Shaping a Minibinder Around a Tryptophan

A tryptophan stands out on the helical surface of our target, with leucines, methionine and arginines nearby. The target is a plant methyltransferase dimerisation domain-containing protein from the BOP clade of grasses, and the binder has 64 residues. All structures and binding effects here are computed, and none has been tested by experiment.

Target: MAAEAQQLTVPTEAELLQGQADLWRHSLYYMTSMAFQCAVKLGVPTTIHSLGGAASLPDLVVALSLPPAKLPYLCRIMRLLATSGVFAADNATDVVTYRLTPLSWLLLDGVAVEGHPSQSSLVLAATSRHCLEAAMGLSDWFKKDVAASPFEDLHGVTLFDGSMAEQDPEIDAVFNDALASHDNSGFLTVLRECGTIFQGLESLTDCCGGDGTDSESHRGDLSANQVHRARPSAGDRQCPSRWCG

Starting binder: NEPYQKLNDLFKYGKFDSFADFMVQLYHILELIVENDPEISEDMLILYLQVELFLDVEGIDPDA

Backbone model:
């Protein structure tokens, strides 16, 4: 008898305990993502910056104009985000303060840090309701013999299709904000006009005119291949929406 | 190691009336780990904080 080439080895009790903890952590990573979205929507990074680069929770509650009763909830969000590396917690005194990290420096509204444009609008696009709903449909989508992406299968349009903007101006505003944050010589304005043509976004052009933000487009500073585009192929596939939420 | 044994017992033998009850029991055991293990792993601490936020979102007071 040759030695067995391979056999299934049952995990130990200790390995199964760790496996259970890991299982639940993976199951709840959406809480981390939603805490992150919440902090970006509330403007927490920009507010910490405006307070001199560090802030206590009571100072954040006041500066963000939040109800005082929400302080314990903000505490739990900030603890999770600091442990996850979004902010740095300073516990040297009785009162914890939170500081920006390189990650959260990239989330300052309207600021380019060392030439890096703010990522706030892209984060909000990536964590948008429509993107999350499409991701929730992955398992059903795998059972379908369709060529459409999960997003298109669910919503009837692609991220680049103007029909979604007609149906949800919030998405259009997020996309326009994301594109504007990367515009560095009218490049994104040109993409928005071309995007109307390529994405069927004539309705987006109408929506952009109505929403009070920059026109949306998605490519081509390129009068040719002049590339300073941050992301033409990575052109944000999320449907943007207005972030005053 | 007693809090980690409680955690193992919850996962293997735990009885609960609902998913919410399971999460409340999990929360309390994780809280004991946080309070008693100064060398808690980052992953375990993340799980504790995730469960805590989950209870907030669901409107569950684990101490009620």
């Amino acid at each position: 008898m040759a030695a067995e080439a391979q056999q299934l080895t049952v995990p130990t009790e200790a390995e199964l305990l760790q496996g259970q903890a890991d299982l639940w952590r993976h199951s709840l990573y959406y809480m981390t993502s939603m805490a992150f979205q919440c902090a970006v929507k509330l403007g927490v990074p920009t507010t910490i910056h405006s307070l001199g680069g560090a802030a206590s929770l009571p100072d954040l509650v006041v500066a963000l104009s939040l109800p005082p009763a929400k302080l314990p909830y903000l505490c739990r969000i900030m603890r999770l985000l600091a442990t996850s590396g979004v902010f740095a917690a300073d516990n040297a005194t009785d009162v914890v303060t939170y500081r920006l990290t390189p990650l959260s420096w990239l989330l300052l509204d309207g600021v380019a840090v060392e030439g890096h444009p703010s990522q706030s609008s892209l984060v909000l696009a990536a964590t948008s309701r429509h993107c999350l709903e499409a991701a929730m449909g992955l398992s059903d989508w795998f059972k379908k013999d369709v060529a459409a992406s999960p997003f298109e299968d669910l919503h009837g349009v692609t991220l680049f299709d103007g029909s979604m903007a007609e149906q949800d101006p919030e998405i259009d505003a997020v996309f326009n904000d994301a594109l504007a944050s990367h515009d560095n010589s009218g490049f994104l304005t040109v993409l928005r006009e071309c995007g109307t043509i390529f994405q069927g976004l004539e309705s987006l052009t109408d929506c952009c005119g109505g929403d009070g933000t920059d026109s949306e487009s998605h490519r081509g500073d390129l009068s040719a291949n002049q590339v300073h585009r941050a992301r033409p192929s990575a052109g944000d596939r999320q449907c943007p929406s207005r972030w005053c939420g | 190691n007693e809090p980690y044994q409680k955690l193992n017992d919850l996962f293997k033998y735990g009885k609960f009336d609902s998913f919410a009850d399971f999460m409340v029991q999990l929360y309390h055991i994780l809280e004991l780990i946080v309070e008693n293990d100064p060398e808690i792993s980052e992953d375990m601490l993340i799980l504790y904080l995730q469960v805590e936020l989950f209870l907030d979102v669901e409107g569950i007071d684990p101490d009620a």

The binder's first two helices meet the target's Trp24, while its third runs from there toward Arg76. Mutated residues always belong to the binder, and the partners they touch to the target. Each mutant is made from, and compared with, the best design so far, and only improvements carry forward.

What happens with glutamine in place of both Phe11 and Lys12, and phenylalanine in place of Ile46? Phe11 lies against Leu17, Gln20 and Trp24, Lys12 pairs with Glu13, and Ile46 touches Arg25.

Result: The modelled interface deteriorates, and no reliable binding arrangement emerges. Losing an aromatic ring and a charge pair from the first helix could be responsible.

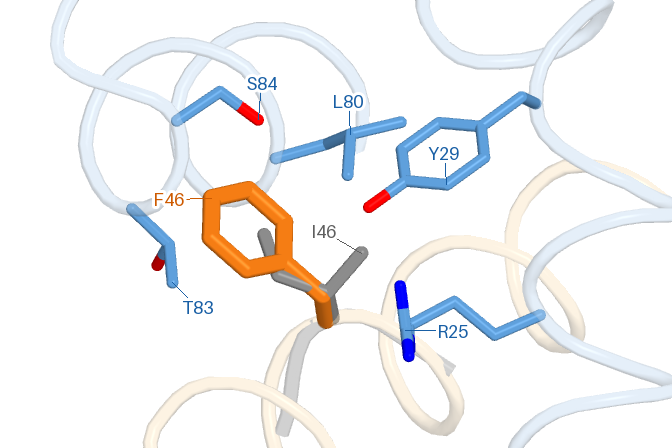
Phenylalanine in place of Ile46, overlaid on the earlier complex near Arg25 and Thr83, with old side chain gray, new orange and target residues blue. Only one of the repeated predictions is pictured each time, with dashes for its possible hydrogen bonds; the text counts only contacts that most of the models share.

Suppose we pair glutamine in place of Phe11 with isoleucine in place of Phe19 and lysine in place of Leu49? Phe19 rests on Trp24, and Leu49 on Arg79, Leu80 and Thr83.

Result: These mutations are predicted to impair binding. Gln11 keeps only Gln20, and Ile19 hardly reaches Trp24. Lys49 hydrogen-bonds to Thr83 but sits near the positive Arg79, so repulsion may compound the thinner packing.

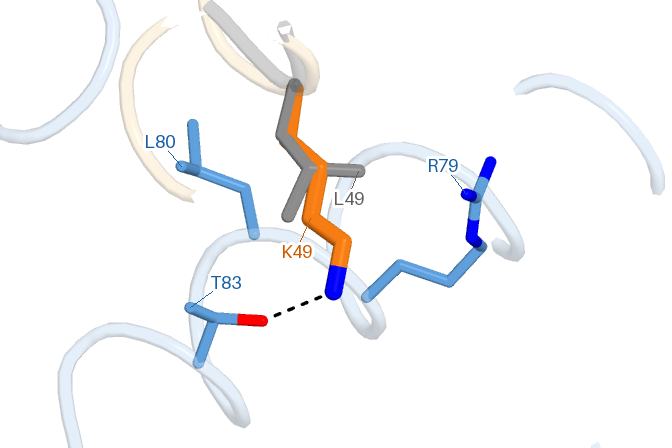
Lysine in place of Leu49, beside the target's Arg79, Leu80 and Thr83.

How about tryptophan in place of Tyr4, which grazes Leu17, and threonine in place of Leu47, which contacts Ala21, Trp24 and Arg25?

Result: The modelled interface improves, and both mutations carry forward. Trp4 settles onto Leu17, Thr47 gives up Ala21, and the binder's Met23 and Leu26 reach Trp24. The larger ring plausibly suits the nonpolar leucine, though its effect is not isolated.

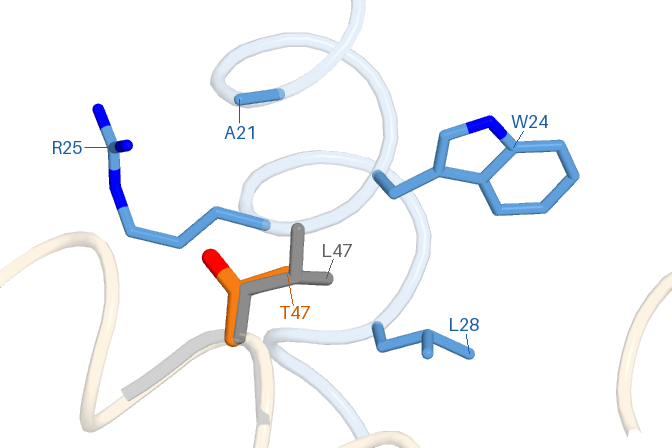
Threonine in place of Leu47, with the target's Ala21, Trp24, Arg25 and Leu28.

What of leucine in place of Thr47, arginine in place of Glu42 and methionine in place of Asn1? Thr47 touches Trp24 and Arg25, Glu42 just brushes Thr83, and Asn1 has no lasting partner.

Result: Binding is predicted to improve, so we keep this mutant. Leu47 recovers Ala21 and Arg42 hydrogen-bonds to the backbone of Thr83. Either may outweigh the Trp24 contacts that the binder's Met23 and Leu26 lose.

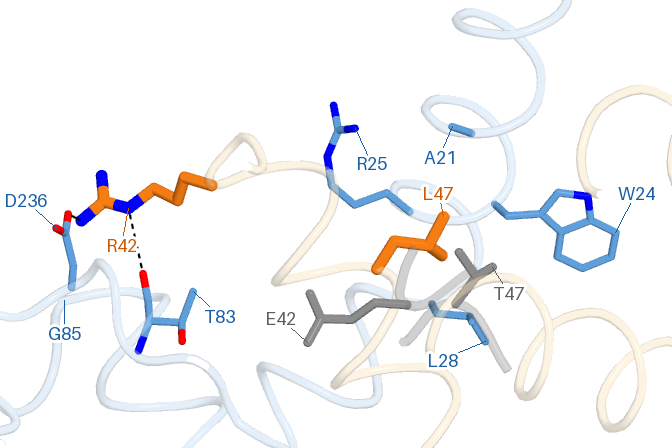
Leucine in place of Thr47 and arginine in place of Glu42, near the target's Trp24 and Thr83.

Now what about lysine in place of that restored Leu47, and asparagine in place of Phe54, which skims Leu28, Tyr30 and Met31?

Result: The modelled interface deteriorates sharply, leaving no dependable placement. A positive charge probably fits poorly between Trp24 and Arg25, and removing the Phe54 ring may also matter.

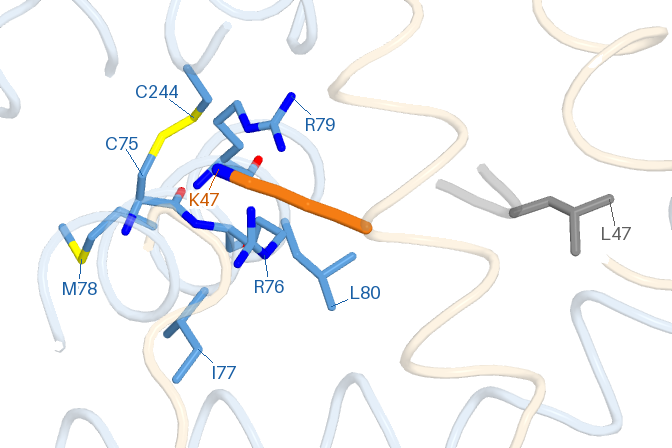
Lysine in place of Leu47, overlaid on the earlier complex, with the target's Arg76, Arg79 and Leu80.

How does the binder take methionine in place of Asn8, threonine in place of Ile46 and isoleucine in place of Leu49? Asn8 hydrogen-bonds to Glu13 and touches Leu17, while Ile46 and Leu49 both reach Thr83.

Result: The set is predicted to be very harmful. The binder shifts, Met8 lacks the hydrogen bond, and neither Thr46 nor Ile49 holds Thr83. Lost packing there is a possible cause.

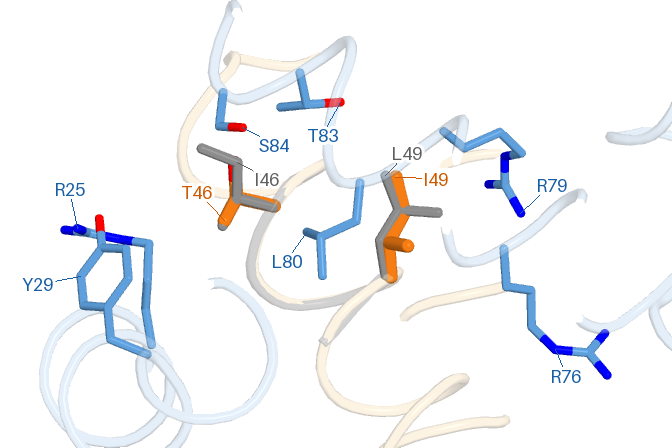
Isoleucine in place of Leu49 and threonine in place of Ile46, near the target's Arg25, Leu80 and Thr83.

And serine in place of the same Asn8, with alanine in place of Val34, which has no regular target contact?

Result: The pair is predicted to be harmless but no better, and is set aside. Ser8 still touches Leu17, suggesting that the hydrogen bond to Glu13 is dispensable.

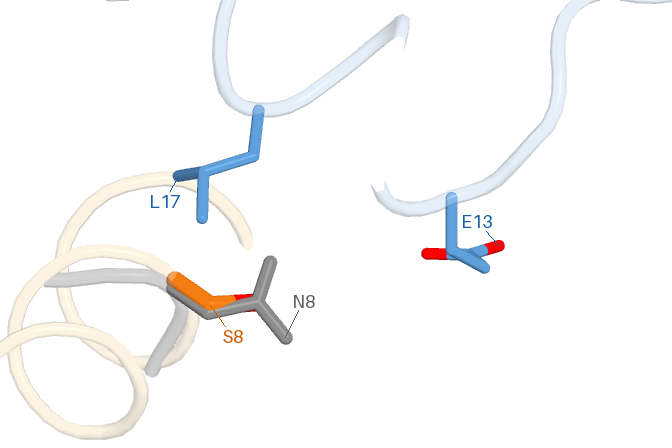
Serine in place of Asn8, beside the target's Glu13 and Leu17.

What follows from tyrosine in place of Phe19, glycine in place of Phe22 and glutamate in place of Asp56? Both phenylalanines lean on Trp24, and Asp56 touches Tyr73 and forms a salt bridge with Arg76.

Result: The modelled interface deteriorates. Tyr19 and Glu56 preserve their contacts, but Gly22 loses Trp24. Glycine also tends to weaken helices, making it the leading suspect.

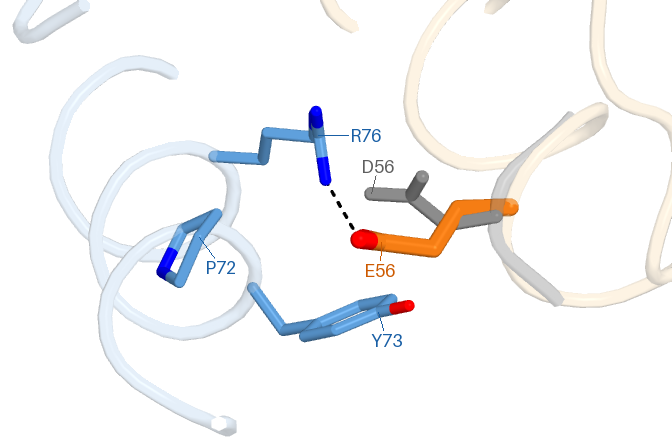
Glutamate in place of Asp56, with the target's Pro72, Tyr73 and Arg76.

What if serine in place of Asn8 comes with aspartate in place of Gln50? That glutamine lies along Arg25, Leu28 and Leu80 and hydrogen-bonds to Thr32.

Result: This is predicted to impair binding severely. Asp50 still bonds to Thr32 and gains Met31, but loses Arg25 and Leu80. Since Ser8 was tolerated earlier, the likely problem is a short, charged side chain in largely nonpolar surroundings.

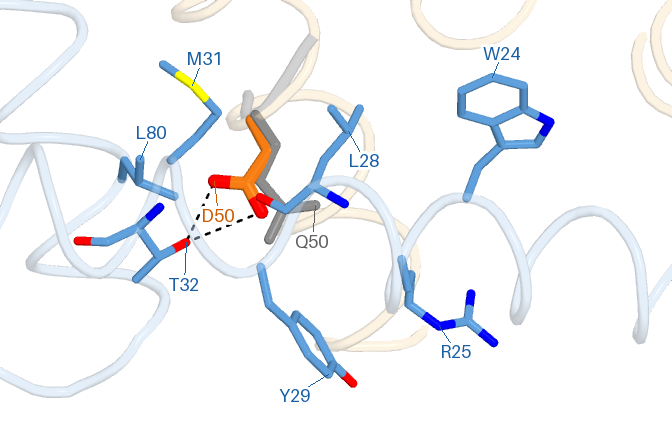
Aspartate in place of Gln50, among the target's Leu28, Met31, Thr32 and Leu80.

Consider glycine in place of Glu39, a loop residue without steady contacts, and asparagine in place of Asp43. Asp43 forms a salt bridge with Arg25 and lies near Asp22, so what should we expect?

Result: The mutations are predicted to be helpful and are retained. Asn43 still rests on Arg25, without the bridge. Relief from repulsion by Asp22 may more than compensate, although the loop glycine could contribute.

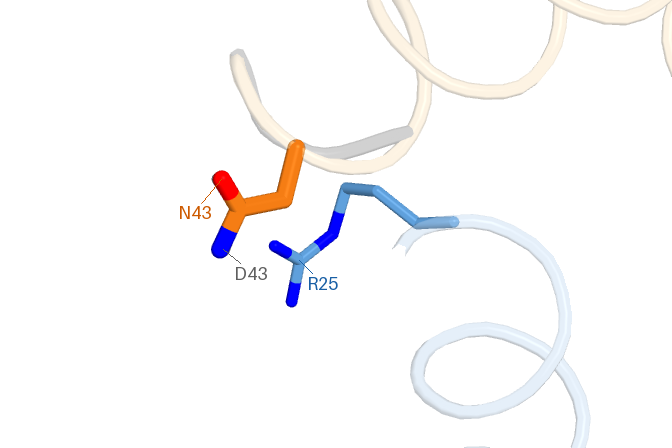
Asparagine in place of Asp43, beside the target's Arg25.

Next, what about aspartate in place of both Asn8 and Glu52, and phenylalanine in place of Asn36? Asn8 touches Leu17, Glu52 touches Arg76 and pairs with Arg79, and Asn36 has no steady partner.

Result: The modelled interface deteriorates greatly, and the binder moves. Asp8 brings negative charge near Glu13, while Asp52 loses the Arg79 bridge, perhaps because it is too short.

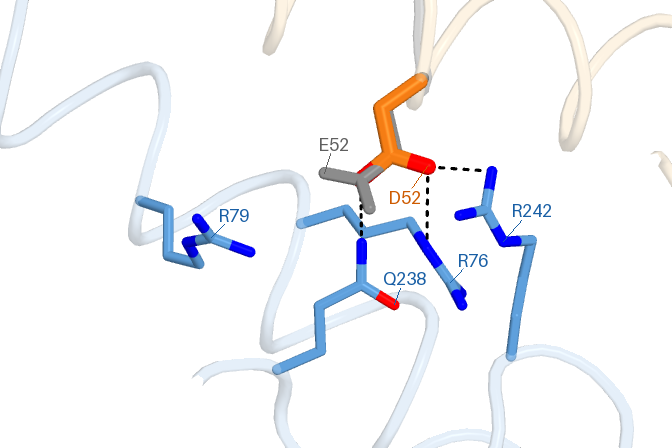
Aspartate in place of Glu52, overlaid near the target's Arg76 and Arg79.

How do we fare with isoleucine in place of Phe19, on Trp24, and glutamate in place of Leu32, which has no stable target contact?

Result: The pair is predicted to be very harmful. Ile19 only grazes Trp24. Glu32 remains without a partner, but its charge might disturb the binder's own helix packing.

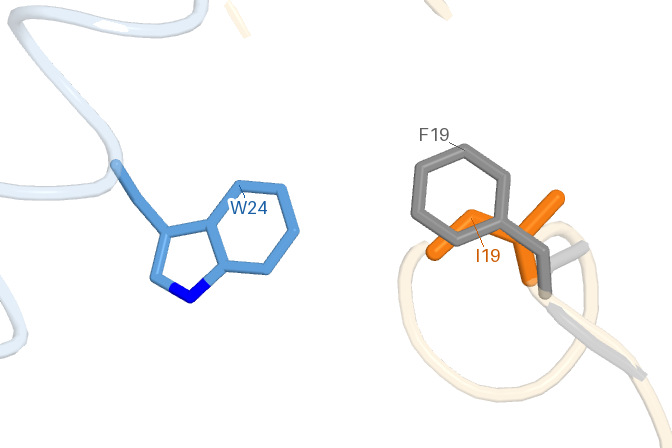
Isoleucine in place of Phe19, beside the target's Trp24.

What about isoleucine in place of Phe19 alongside glutamate in place of Lys15 and valine in place of Ile33? Neither Lys15 nor Ile33 holds the target.

Result: The modelled interface improves, giving a new best design so far. Here Ile19 sits against Trp24, and the binder's Met23 reaches Trp24 and Leu28. Isoleucine's fit seems to depend on its company, which casts suspicion on Glu32 in the previous mutant.

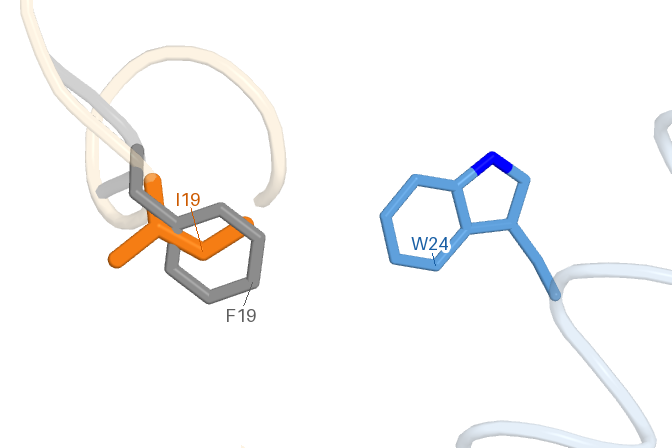
Isoleucine in place of Phe19, overlaid beside the target's Trp24.

What do leucine in place of Ile46, isoleucine in place of Leu47 and aspartate in place of Leu53 do? Ile46 touches Arg25, Leu47 spans Ala21, Trp24 and Arg25, and Leu53 covers Met31.

Result: They are predicted to impair binding greatly. Leu46 turns to Thr83 and Ser84, Ile47 loses Trp24, and Asp53 leaves Met31 for Arg76. The binder's Val57 also loses Met31, so uncovering that nonpolar patch is probably costly.

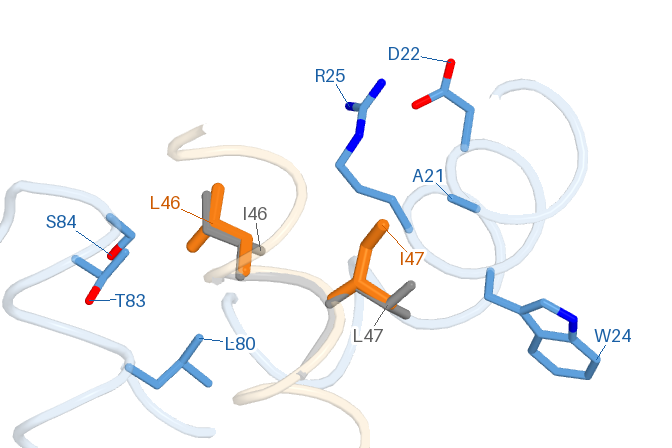
Isoleucine in place of Leu47 and leucine in place of Ile46, near the target's Trp24, Arg25 and Thr83.

Suppose we take arginine in place of Phe11, asparagine in place of Leu47 and phenylalanine in place of Leu49? The first two old residues touch Trp24, and the third Leu80.

Result: The modelled interface deteriorates badly, with no trustworthy arrangement. Polar replacements probably strip Trp24 of nonpolar cover, though the bulkier Phe49 may share the blame.

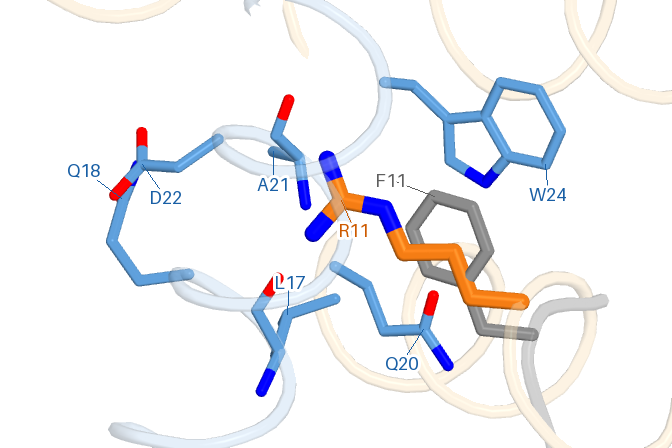
Arginine in place of Phe11, overlaid on the earlier complex near the target's Leu17, Gln20 and Trp24.

How about isoleucine in place of Phe11, serine in place of Val57 and arginine in place of Asp61? Phe11 links Leu17 with Trp24, Val57 touches Met31, and Asp61 has no fixed partner.

Result: The mutations are predicted to be very harmful, and the binder's position becomes uncertain. Isoleucine may lack the ring's reach, and serine offers Met31 little nonpolar surface.

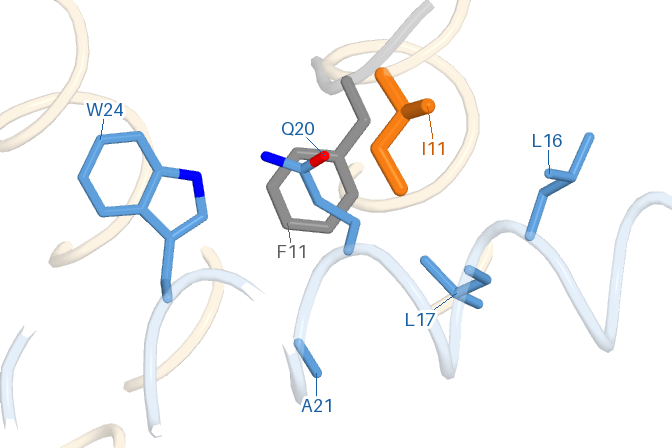
Isoleucine in place of Phe11, near the target's Leu17, Gln20 and Trp24.

And methionine in place of Phe11, with asparagine in place of both Leu55 and Asp56? Leu55 makes no steady contact, while Asp56 pairs with Arg76.

Result: Predicted binding is heavily impaired, and the binder shifts. Met11 retains only Gln20, Asn56 trades the salt bridge for a hydrogen bond, and the binder's Glu52 loses Arg79. Weakening both ends of the interface is a likely explanation.

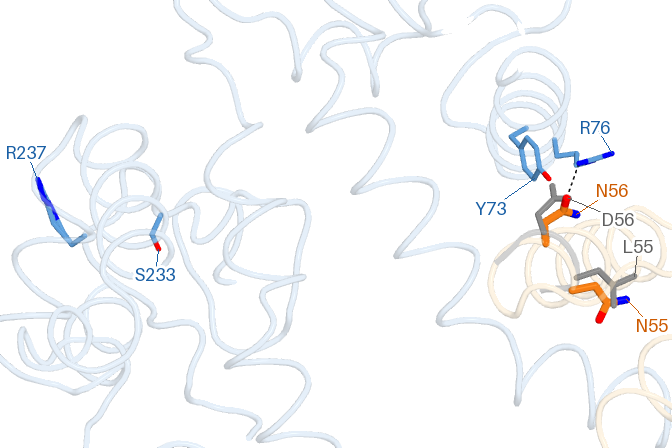
Asparagine in place of both Asp56 and Leu55, near the target's Tyr73 and Arg76.

What happens with methionine in place of Glu52, phenylalanine in place of Val57 and aspartate in place of Glu58? Glu52 bridges to Arg79, Val57 meets Met31, and Glu58 has no consistent partner.

Result: The modelled interface deteriorates steeply, with no convincing placement. Methionine cannot form the salt bridge, and phenylalanine may crowd Met31.

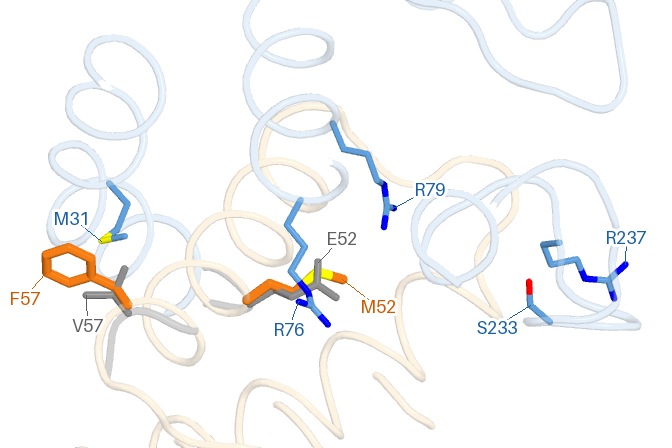
Methionine in place of Glu52 and phenylalanine in place of Val57, near the target's Met31 and Arg79.

The best design overall carries Met1, Trp4, Glu15, Ile19, Val33, Gly39, Arg42 and Asn43. It is predicted to bind far better than the start, with a confidently modelled interface.

Final binder: MEPWQKLNDLFKYGEFDSIADFMVQLYHILELVVENDPGISRNMLILYLQVELFLDVEGIDPDA

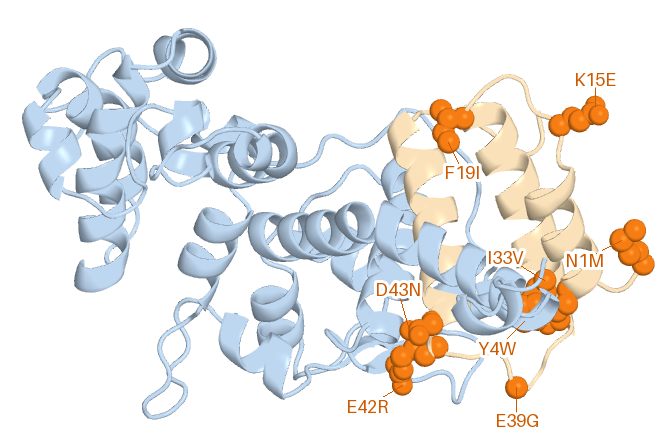
The final complex, with target pale blue, binder pale orange and side chains that differ from the start as orange spheres.

So what does this target want? Because mutations came in groups, single positions are inferences, but the predictions favor nonpolar cover for the target's Leu17 and Trp24, supplied by the binder's Trp4, Phe11, Ile19, Phe22, Met23 and Leu47. Every mutant lacking Phe11 fares worse. Along the third helix they favor Leu49 against the target's Leu80, Leu53 and Val57 against Met31, and neutral Gln50 bonding to Thr32. At the edges they favor Glu52 and Asp56 facing the target's Arg79 and Arg76, Arg42 reaching the Thr83 backbone, and neutral Asn43 near Asp22. They disfavor charges in the nonpolar patches, like charges side by side, and loss of the acidic partners for Arg76 and Arg79.